# Mutating a nanobody against an ankyrin repeat protein

The target was an ankyrin repeat domain-containing protein from Enterobacterales.

Target sequence: MKKLIILFIMLFSALPMQGCEKKMNYEAKNYFKGKNLEVAKIISDGDRNLLKKEISAMSKMELNLKAKEDMTLLFWAILNSMDDNATPERLNIITDLVKAGADPLQPRDKGKSSPAEFVMKASRGVWIRAMLDGGLNPNAKDRTYNEPIVFESRYAPNNDSLKVMLDYGVDKNIKNSLGQTLLMSAFLSSSFEQVKLLLEKGAEPNPVDDSGLSMITIVNREIKDSKEGSEYNSECKVILALMKEHGAG

Starting nanobody, numbered sequentially along the chain: QVQLQESGGGLVQAGGSLRLSCAASGSTLSEMAVGWYRQAPGKEREQVAGIFAKFFIHYADSVKGRFTISRDNDTVYLQMNSLKPEDTAVYYCAANKDPFGFGEDSMEYWGQGTQVTVSS

Predicted complex (target, then binder):
Amino acid sequence: MKKLIILFIMLFSALPMQGCEKKMNYEAKNYFKGKNLEVAKIISDGDRNLLKKEISAMSKMELNLKAKEDMTLLFWAILNSMDDNATPERLNIITDLVKAGADPLQPRDKGKSSPAEFVMKASRGVWIRAMLDGGLNPNAKDRTYNEPIVFESRYAPNNDSLKVMLDYGVDKNIKNSLGQTLLMSAFLSSSFEQVKLLLEKGAEPNPVDDSGLSMITIVNREIKDSKEGSEYNSECKVILALMKEHGAG
Amino acid sequence: QVQLQESGGGLVQAGGSLRLSCAASGSTLSEMAVGWYRQAPGKEREQVAGIFAKFFIHYADSVKGRFTISRDNDTVYLQMNSLKPEDTAVYYCAANKDPFGFGEDSMEYWGQGTQVTVSS
């Protein structure tokens, strides 16, 4: 038993030393210093138990420190959980960080995106679920523009993250700074599968923005102003029919 | 130093398709945020699509549903379907070692661009 464990450990420790060259761009030392470097290495190792111990003693200021290139511990945890690394343990590290006070709404200095906004655009909802499990409010707004983070779902390649937000009780009729609901905003961005999903899930089918412009008015205008028989014109007619089916005038 | 090269541009009729490719030398794109940008004459450059890893893909409103960004090892592609005259622009590949840096001001490496012209 002990000889097998030693052999197994020696085999694993020898593999990185066999001269196999890898292009590695993401080392914690390239971003973090001091205590945060130690914590970032623990995140890289995927050691959830040690991470929970170390972060329990950290202040919110320390947890949210912006390192080189605006890297934060929460963004670092997202990076280390990408693709096939989205294991339960690495996703739970994201949850643990948010529970401890890492801010999923903290904007980058460049680009202004926050961790929550970034993962809302992902093709899988596992990352936003990890943050919601950590205490992120599904109705939260970004800190830069005061826009509900759920609106980022318009830019995602599918509706997986939006479905997770709906499951966690996001207000289906939450409004942006223009008074638009997500249904209205999704239509304006030609996210027609998202429009259909929101109607199916019971969103208000004829919202009105702050200027008094109703979705029925917008959809009828797009039908009128688009080429008859085009794919866009046909999709708008389908959307209008669905809106009426769900109770729009 | 990373050097990016776009290819696949050209002239196409409205409704047609083109596939752009972006390849790097001096490093690998597989660990970078990669974006496609375009600049039409007299217009500001705008992001068209971005990709980081397998599951972090996003699109501008104007191209969602028509364009698909993808990658194959160290090559990033932009498949452009149902092209319209308003898609006429120089298309740029850009990359950032920071995986979360998709803003134009944050991109570290830029290709020289490839012209896409869509005739009506």

All structures were computed models, and the binding outcomes were predicted from them rather than measured.

## Ala53→Glu and Phe100→Tyr

Ala53→Glu in CDR2 with Phe100→Tyr in CDR3 was predicted to destabilize the complex greatly. No reliable pose emerged. Ala53 had lain near target Asp83, and Phe100 in a largely hydrophobic target pocket including Met71, Phe75, Leu79 and Phe118, so charge repulsion or a buried hydroxyl may have been responsible.

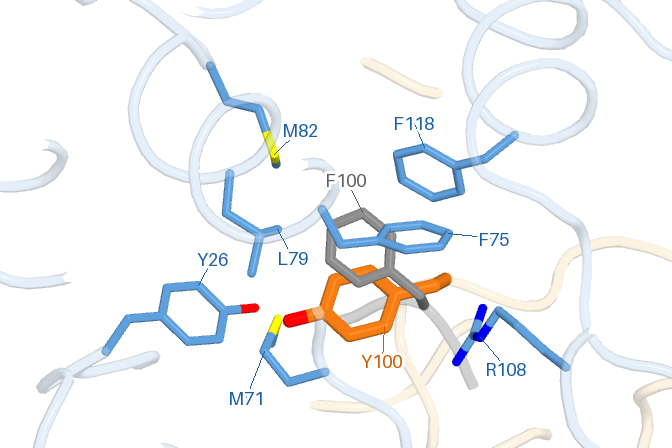
Phe100→Tyr, with the old side chain gray, the new one orange, and target residues including Met71, Phe75 and Phe118 blue. The close-ups each come from a single predicted structure, whose polar contacts are dashed; the description keeps to bonds found in a majority of the models.

## Glu31→Asn and Ser106→Ala

A large stabilization was predicted for Glu31→Asn in CDR1 with Ser106→Ala in CDR3. Asn31 kept the backbone hydrogen bond to target Tyr26 but lost glutamate's other contacts with Asn25 and Tyr26. Ala106, like serine, rested against target Lys110. Either mutation may have lowered the cost of shedding water. The pair became part of the working design.

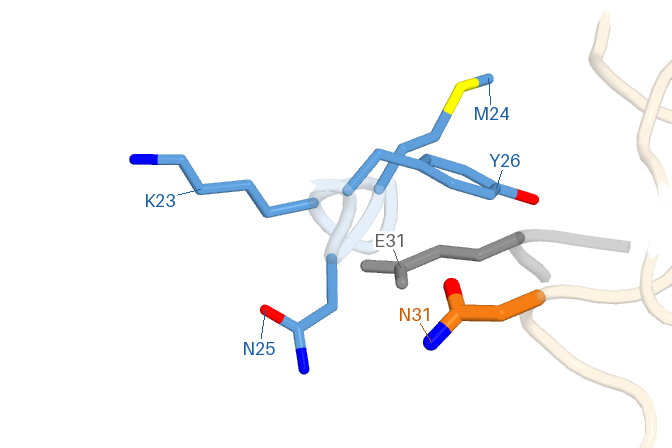
Glu31→Asn beside target Asn25 and Tyr26.

## Asn31→Asp and Tyr59→Trp

Combining Asn31→Asp with Tyr59→Trp in CDR2 was predicted to destabilize the complex strongly. Asp31 recovered glutamate's contacts, along with its charge. Trp59 lay against target Tyr155, Ala156 and Pro157 but lost tyrosine's main-chain hydrogen bond to Tyr155. The charge or the lost bond may have outweighed the added packing.

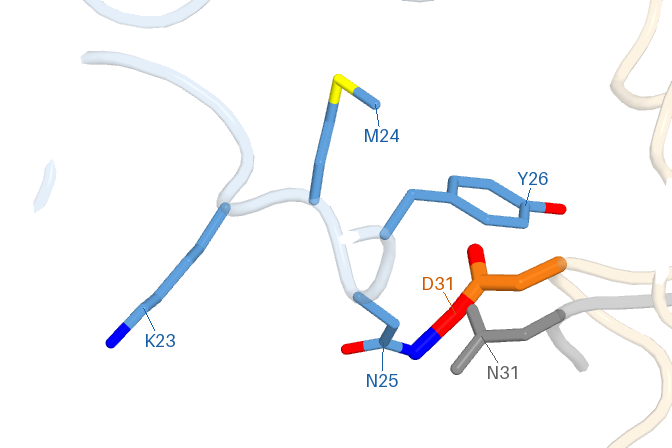
Asn31→Asp beside target Asn25 and Tyr26.

## Phe56→Tyr and Tyr59→Phe

The CDR2 mutations Phe56→Tyr and Tyr59→Phe brought a large predicted destabilization. As the binder shifted, residue 56 left target Met82, Ala122 and Trp127, keeping Phe118 and meeting Lys121. Phe59 lost the main-chain bond to target Tyr155. Either loss could have mattered.

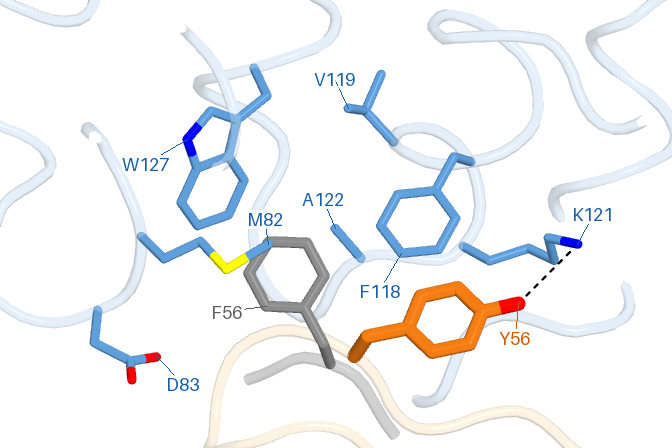
Phe56→Tyr among target Met82, Phe118, Lys121 and Trp127.

## Phe55→Lys and Phe56→Tyr

Together, Phe55→Lys and Phe56→Tyr in CDR2 were predicted to destabilize the complex severely. Phe55 had lain against target Asp83, Arg124 and Trp127, its backbone bonding to Asp83 and Ser123. In the altered pose, lysine kept only the Asp83 packing, and Tyr56 also lost target Trp127. The adjacent phenylalanines appeared to anchor the loop.

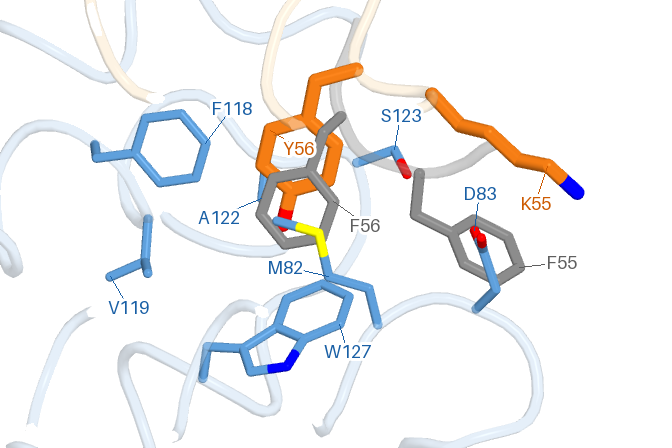
Phe55→Lys and Phe56→Tyr near target Asp83, Phe118 and Trp127.

## Ile57→Ala

Ile57→Ala in CDR2 was predicted to stabilize the complex. Both side chains only grazed target Lys121 and Pro157, so contacts did not explain the gain. The pose moved, suggesting that a smaller residue let the loop settle differently. The mutation was carried forward.

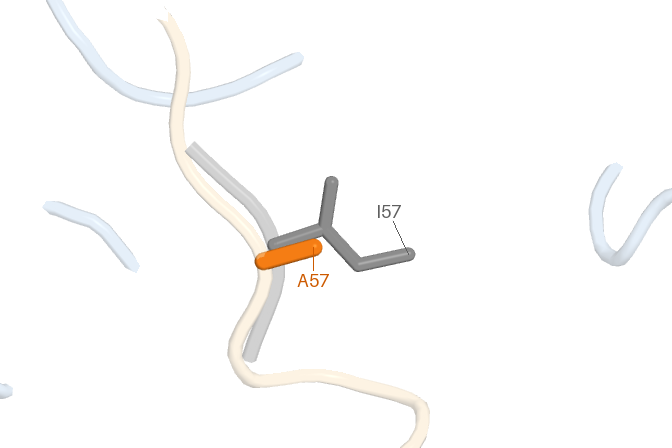
Ile57→Ala, with no target residue near enough to be drawn.

## Phe56→His and Pro99→Ser

For Phe56→His with Pro99→Ser in CDR3, the prediction was a large destabilization. This candidate could not be placed with confidence. Polar histidine may have suited the target's hydrophobic surface poorly. Pro99 had only brushed target Tyr26 and Phe118, but its ring may have stiffened the loop.

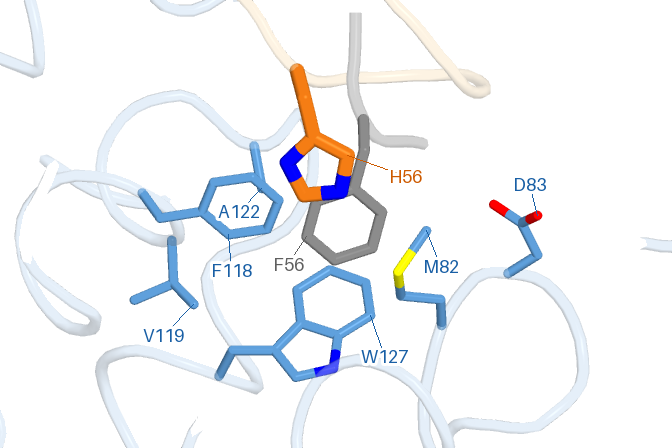
Phe56→His among target Met82, Phe118 and Trp127.

## Phe55→Tyr and Phe56→Leu

Pairing Phe55→Tyr with Phe56→Leu was predicted to destabilize the complex markedly. Tyr55 preserved most contacts but lost one hydrogen bond to target Ser123. Leu56 still touched target Met82, Phe118 and Ala122 but no longer reached Trp127, suggesting that hydrophobicity without the ring's shape was insufficient.

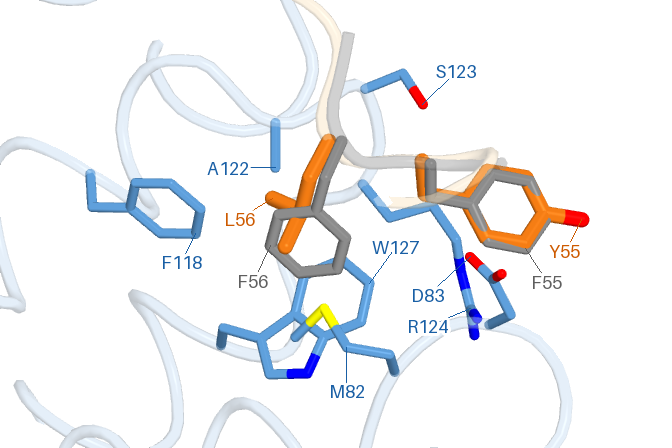
Phe55→Tyr and Phe56→Leu near target Met82, Ser123 and Trp127.

## Tyr59→Ile and Asp98→Tyr

Tyr59→Ile with Asp98→Tyr in CDR3 strongly destabilized the modeled complex. Ile59 kept the main-chain bond to target Tyr155 but lost the contact that tyrosine now made with Pro157. Residue 98 exchanged a salt bridge to target Arg108 for packing against target Tyr31 and Glu69, and the binder shifted. That packing may have been poor compensation for an ion pair.

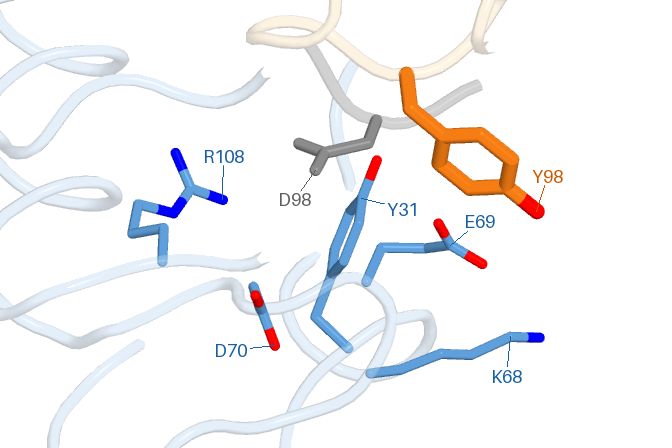
Asp98→Tyr near target Tyr31, Glu69 and Arg108.

## Gly103→Arg

Gly103→Arg in CDR3 was predicted to destabilize the complex greatly. Glycine had scarcely met target Gly111, whereas arginine lay against Gly111 and Lys112 and hydrogen-bonded to target Tyr145. However, binder Asp105 lost its bond to the Gly111 backbone. The loop may have depended on glycine's small size or conformational freedom.

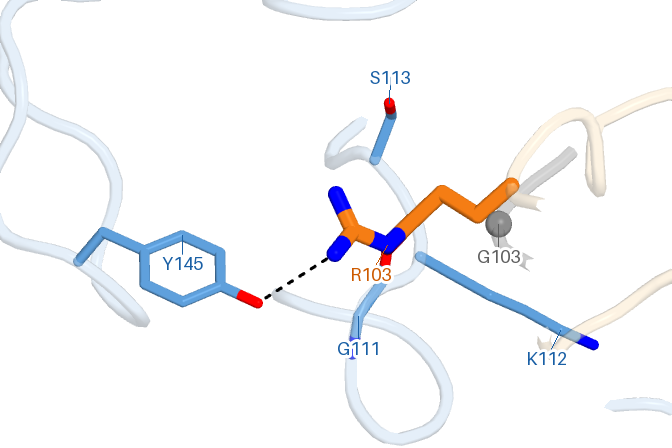
Gly103→Arg near target Gly111, Lys112 and Tyr145.

## Phe56→Tyr

On its own, Phe56→Tyr produced a large predicted destabilization. The ring again left target Met82, Ala122 and Trp127 for Lys121, while binder Phe55 lost target Arg124. One added hydroxyl was therefore enough, probably because this nonpolar site could not accommodate it.

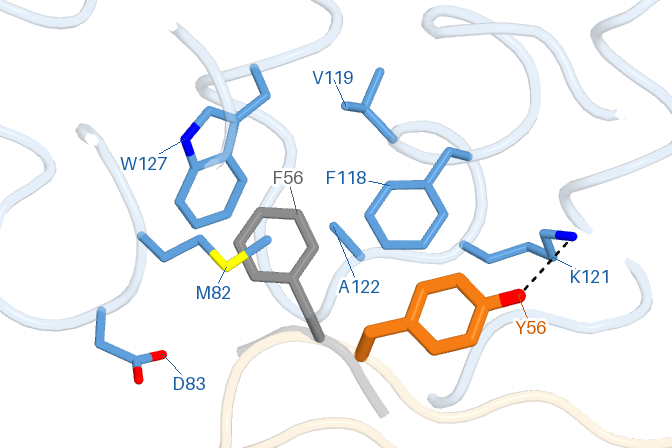
Phe56→Tyr with target Met82, Lys121, Ala122 and Trp127.

## Asp98→Ser and Phe100→Ile

The CDR3 pair Asp98→Ser and Phe100→Ile was predicted to destabilize the complex sharply. Ser98 lost the salt bridge to target Arg108. In a shifted pose, Ile100 remained in the pocket but lost target Ile78, Leu79 and Met82. Both charge pairing and pocket filling may have contributed.

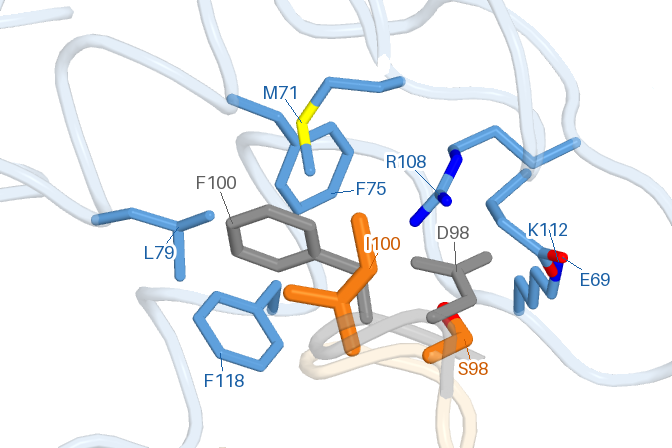
Asp98→Ser and Phe100→Ile near target Phe75, Leu79 and Arg108.

## Phe52→Leu and Ala53→Ser

In CDR2, Phe52→Leu with Ala53→Ser was predicted to stabilize the complex. Leu52 kept target Met82 while giving up Tyr26 and Leu79. Ser53 formed a hydrogen bond to target Asp83, which alanine had hardly touched. That bond plausibly offset the lost packing, although the pair did not separate the two effects. Both mutations entered the working design.

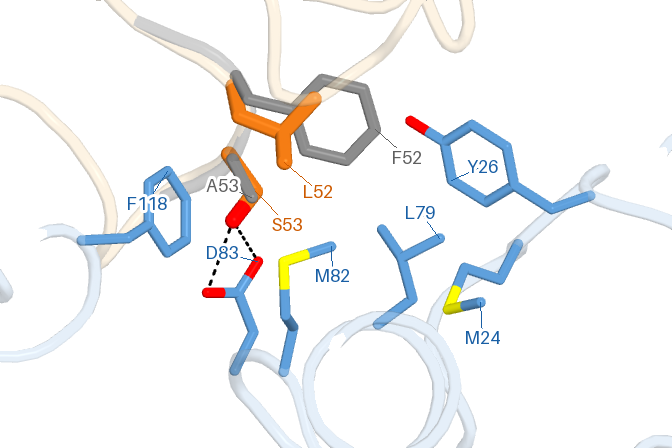
Phe52→Leu and Ala53→Ser near target Tyr26, Met82 and Asp83.

## Phe55→His and Phe100→Trp

Phe55→His with Phe100→Trp left predicted stability essentially unchanged. His55 retained the packing of phenylalanine and hydrogen-bonded to target Ser123. Trp100 added contact with target Ile78 and hydrogen bonds to Phe75 and Arg108, but binder Phe56 lost target Phe118. These aromatic replacements seemed tolerable together, but were not adopted.

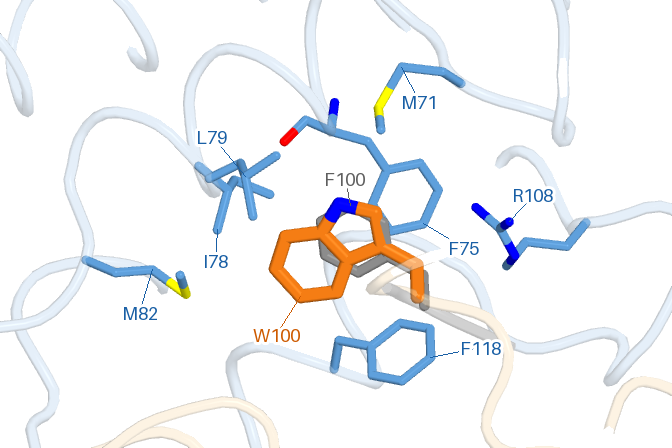
Phe100→Trp among target Phe75, Ile78, Arg108 and Phe118.

## Phe56→Arg and Phe100→Val

Severe destabilization was predicted for Phe56→Arg with Phe100→Val. No dependable pose was obtained, leaving the new contacts unknown. Both rings had occupied hydrophobic sites, where arginine would presumably bury a charge and valine leave a cavity.

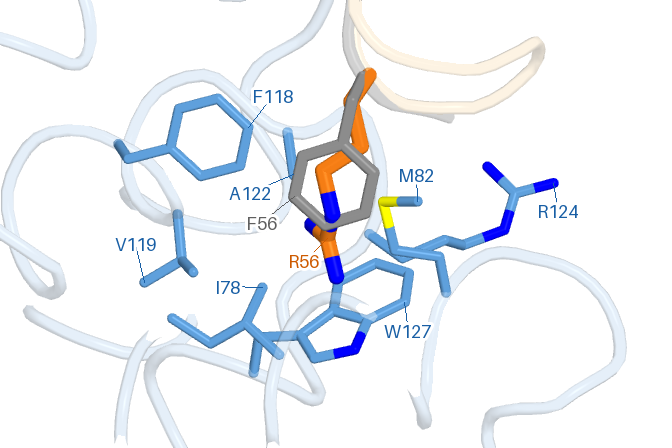
Phe56→Arg, overlaid on the earlier design's pose, among target Ile78, Phe118 and Trp127.

## Ser53→Asn

Ser53→Asn was predicted to destabilize the complex. Asparagine lost serine's hydrogen bond to target Asp83, and the backbones of binder Lys54 and Phe55 lost theirs too. A compact hydroxyl apparently fitted this network better than a longer amide.

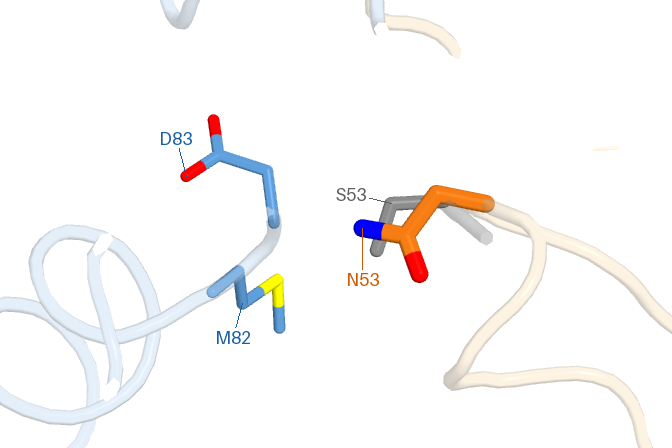
Ser53→Asn beside target Met82 and Asp83.

## Leu52→Ala and Phe56→Arg

Leu52→Ala with Phe56→Arg was predicted to destabilize the complex greatly. The candidate's placement was uncertain. Both replaced residues had touched target Met82, so shortening one and charging the other probably weakened hydrophobic packing there.

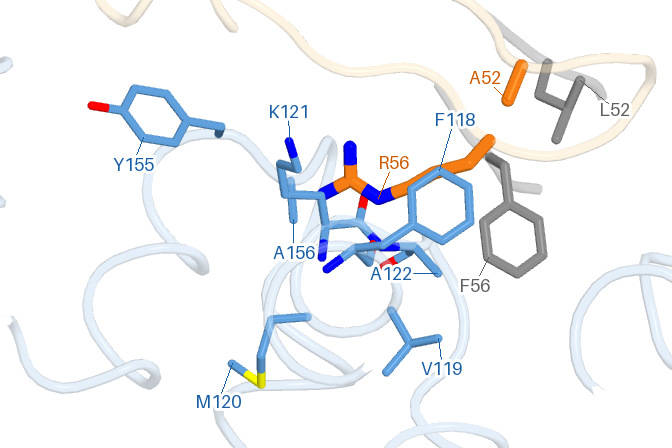
Leu52→Ala and Phe56→Arg, overlaid on the earlier design's pose, with target Phe118, Lys121 and Tyr155.

## The resulting design

The best design carried Glu31→Asn, Phe52→Leu, Ala53→Ser, Ile57→Ala and Ser106→Ala. Together they were predicted to stabilize the complex greatly relative to the start, and the interface was modeled with confidence.

Final sequence: QVQLQESGGGLVQAGGSLRLSCAASGSTLSNMAVGWYRQAPGKEREQVAGILSKFFAHYADSVKGRFTISRDNDTVYLQMNSLKPEDTAVYYCAANKDPFGFGEDAMEYWGQGTQVTVSS

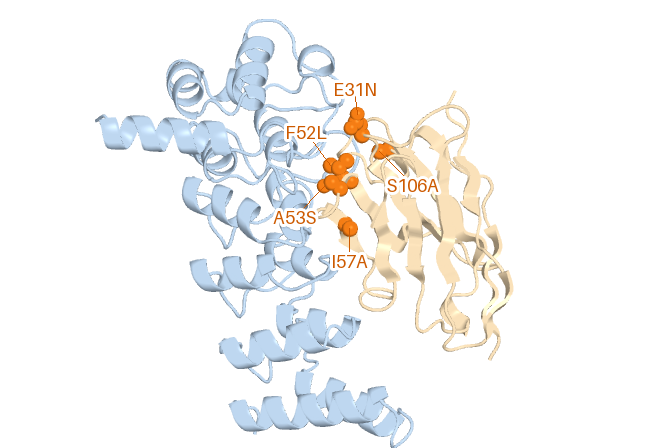
The whole final complex, with the target pale blue, the binder pale orange and side chains differing from the start as orange spheres.

## What the target wants from a binder

The predictions favored an aromatic core at binder positions 55, 56 and 100. The clearest preference was for Phe56, against target Met82, Phe118 and Trp127. Tyrosine alone was costly there, and every pair containing histidine, leucine or arginine at that position fared poorly. His55 and Trp100 were tolerated together, whereas tyrosine or nonaromatic residues at those positions appeared only in unfavorable pairs.

Around this core, the models favored a small hydrogen-bond donor at binder position 53 facing target Asp83, binder Asp98 opposite target Arg108, and binder Tyr59 beside target Tyr155. Elsewhere on the binder, they preferred alanine to isoleucine at 57 and glycine to arginine at 103. Neutral Asn31, Leu52 and Ala106 were supported only by paired mutations. The predictions argued against putting charge into the aromatic core, and against bulky side chains that gained contacts at the expense of existing hydrogen bonds or the salt bridge.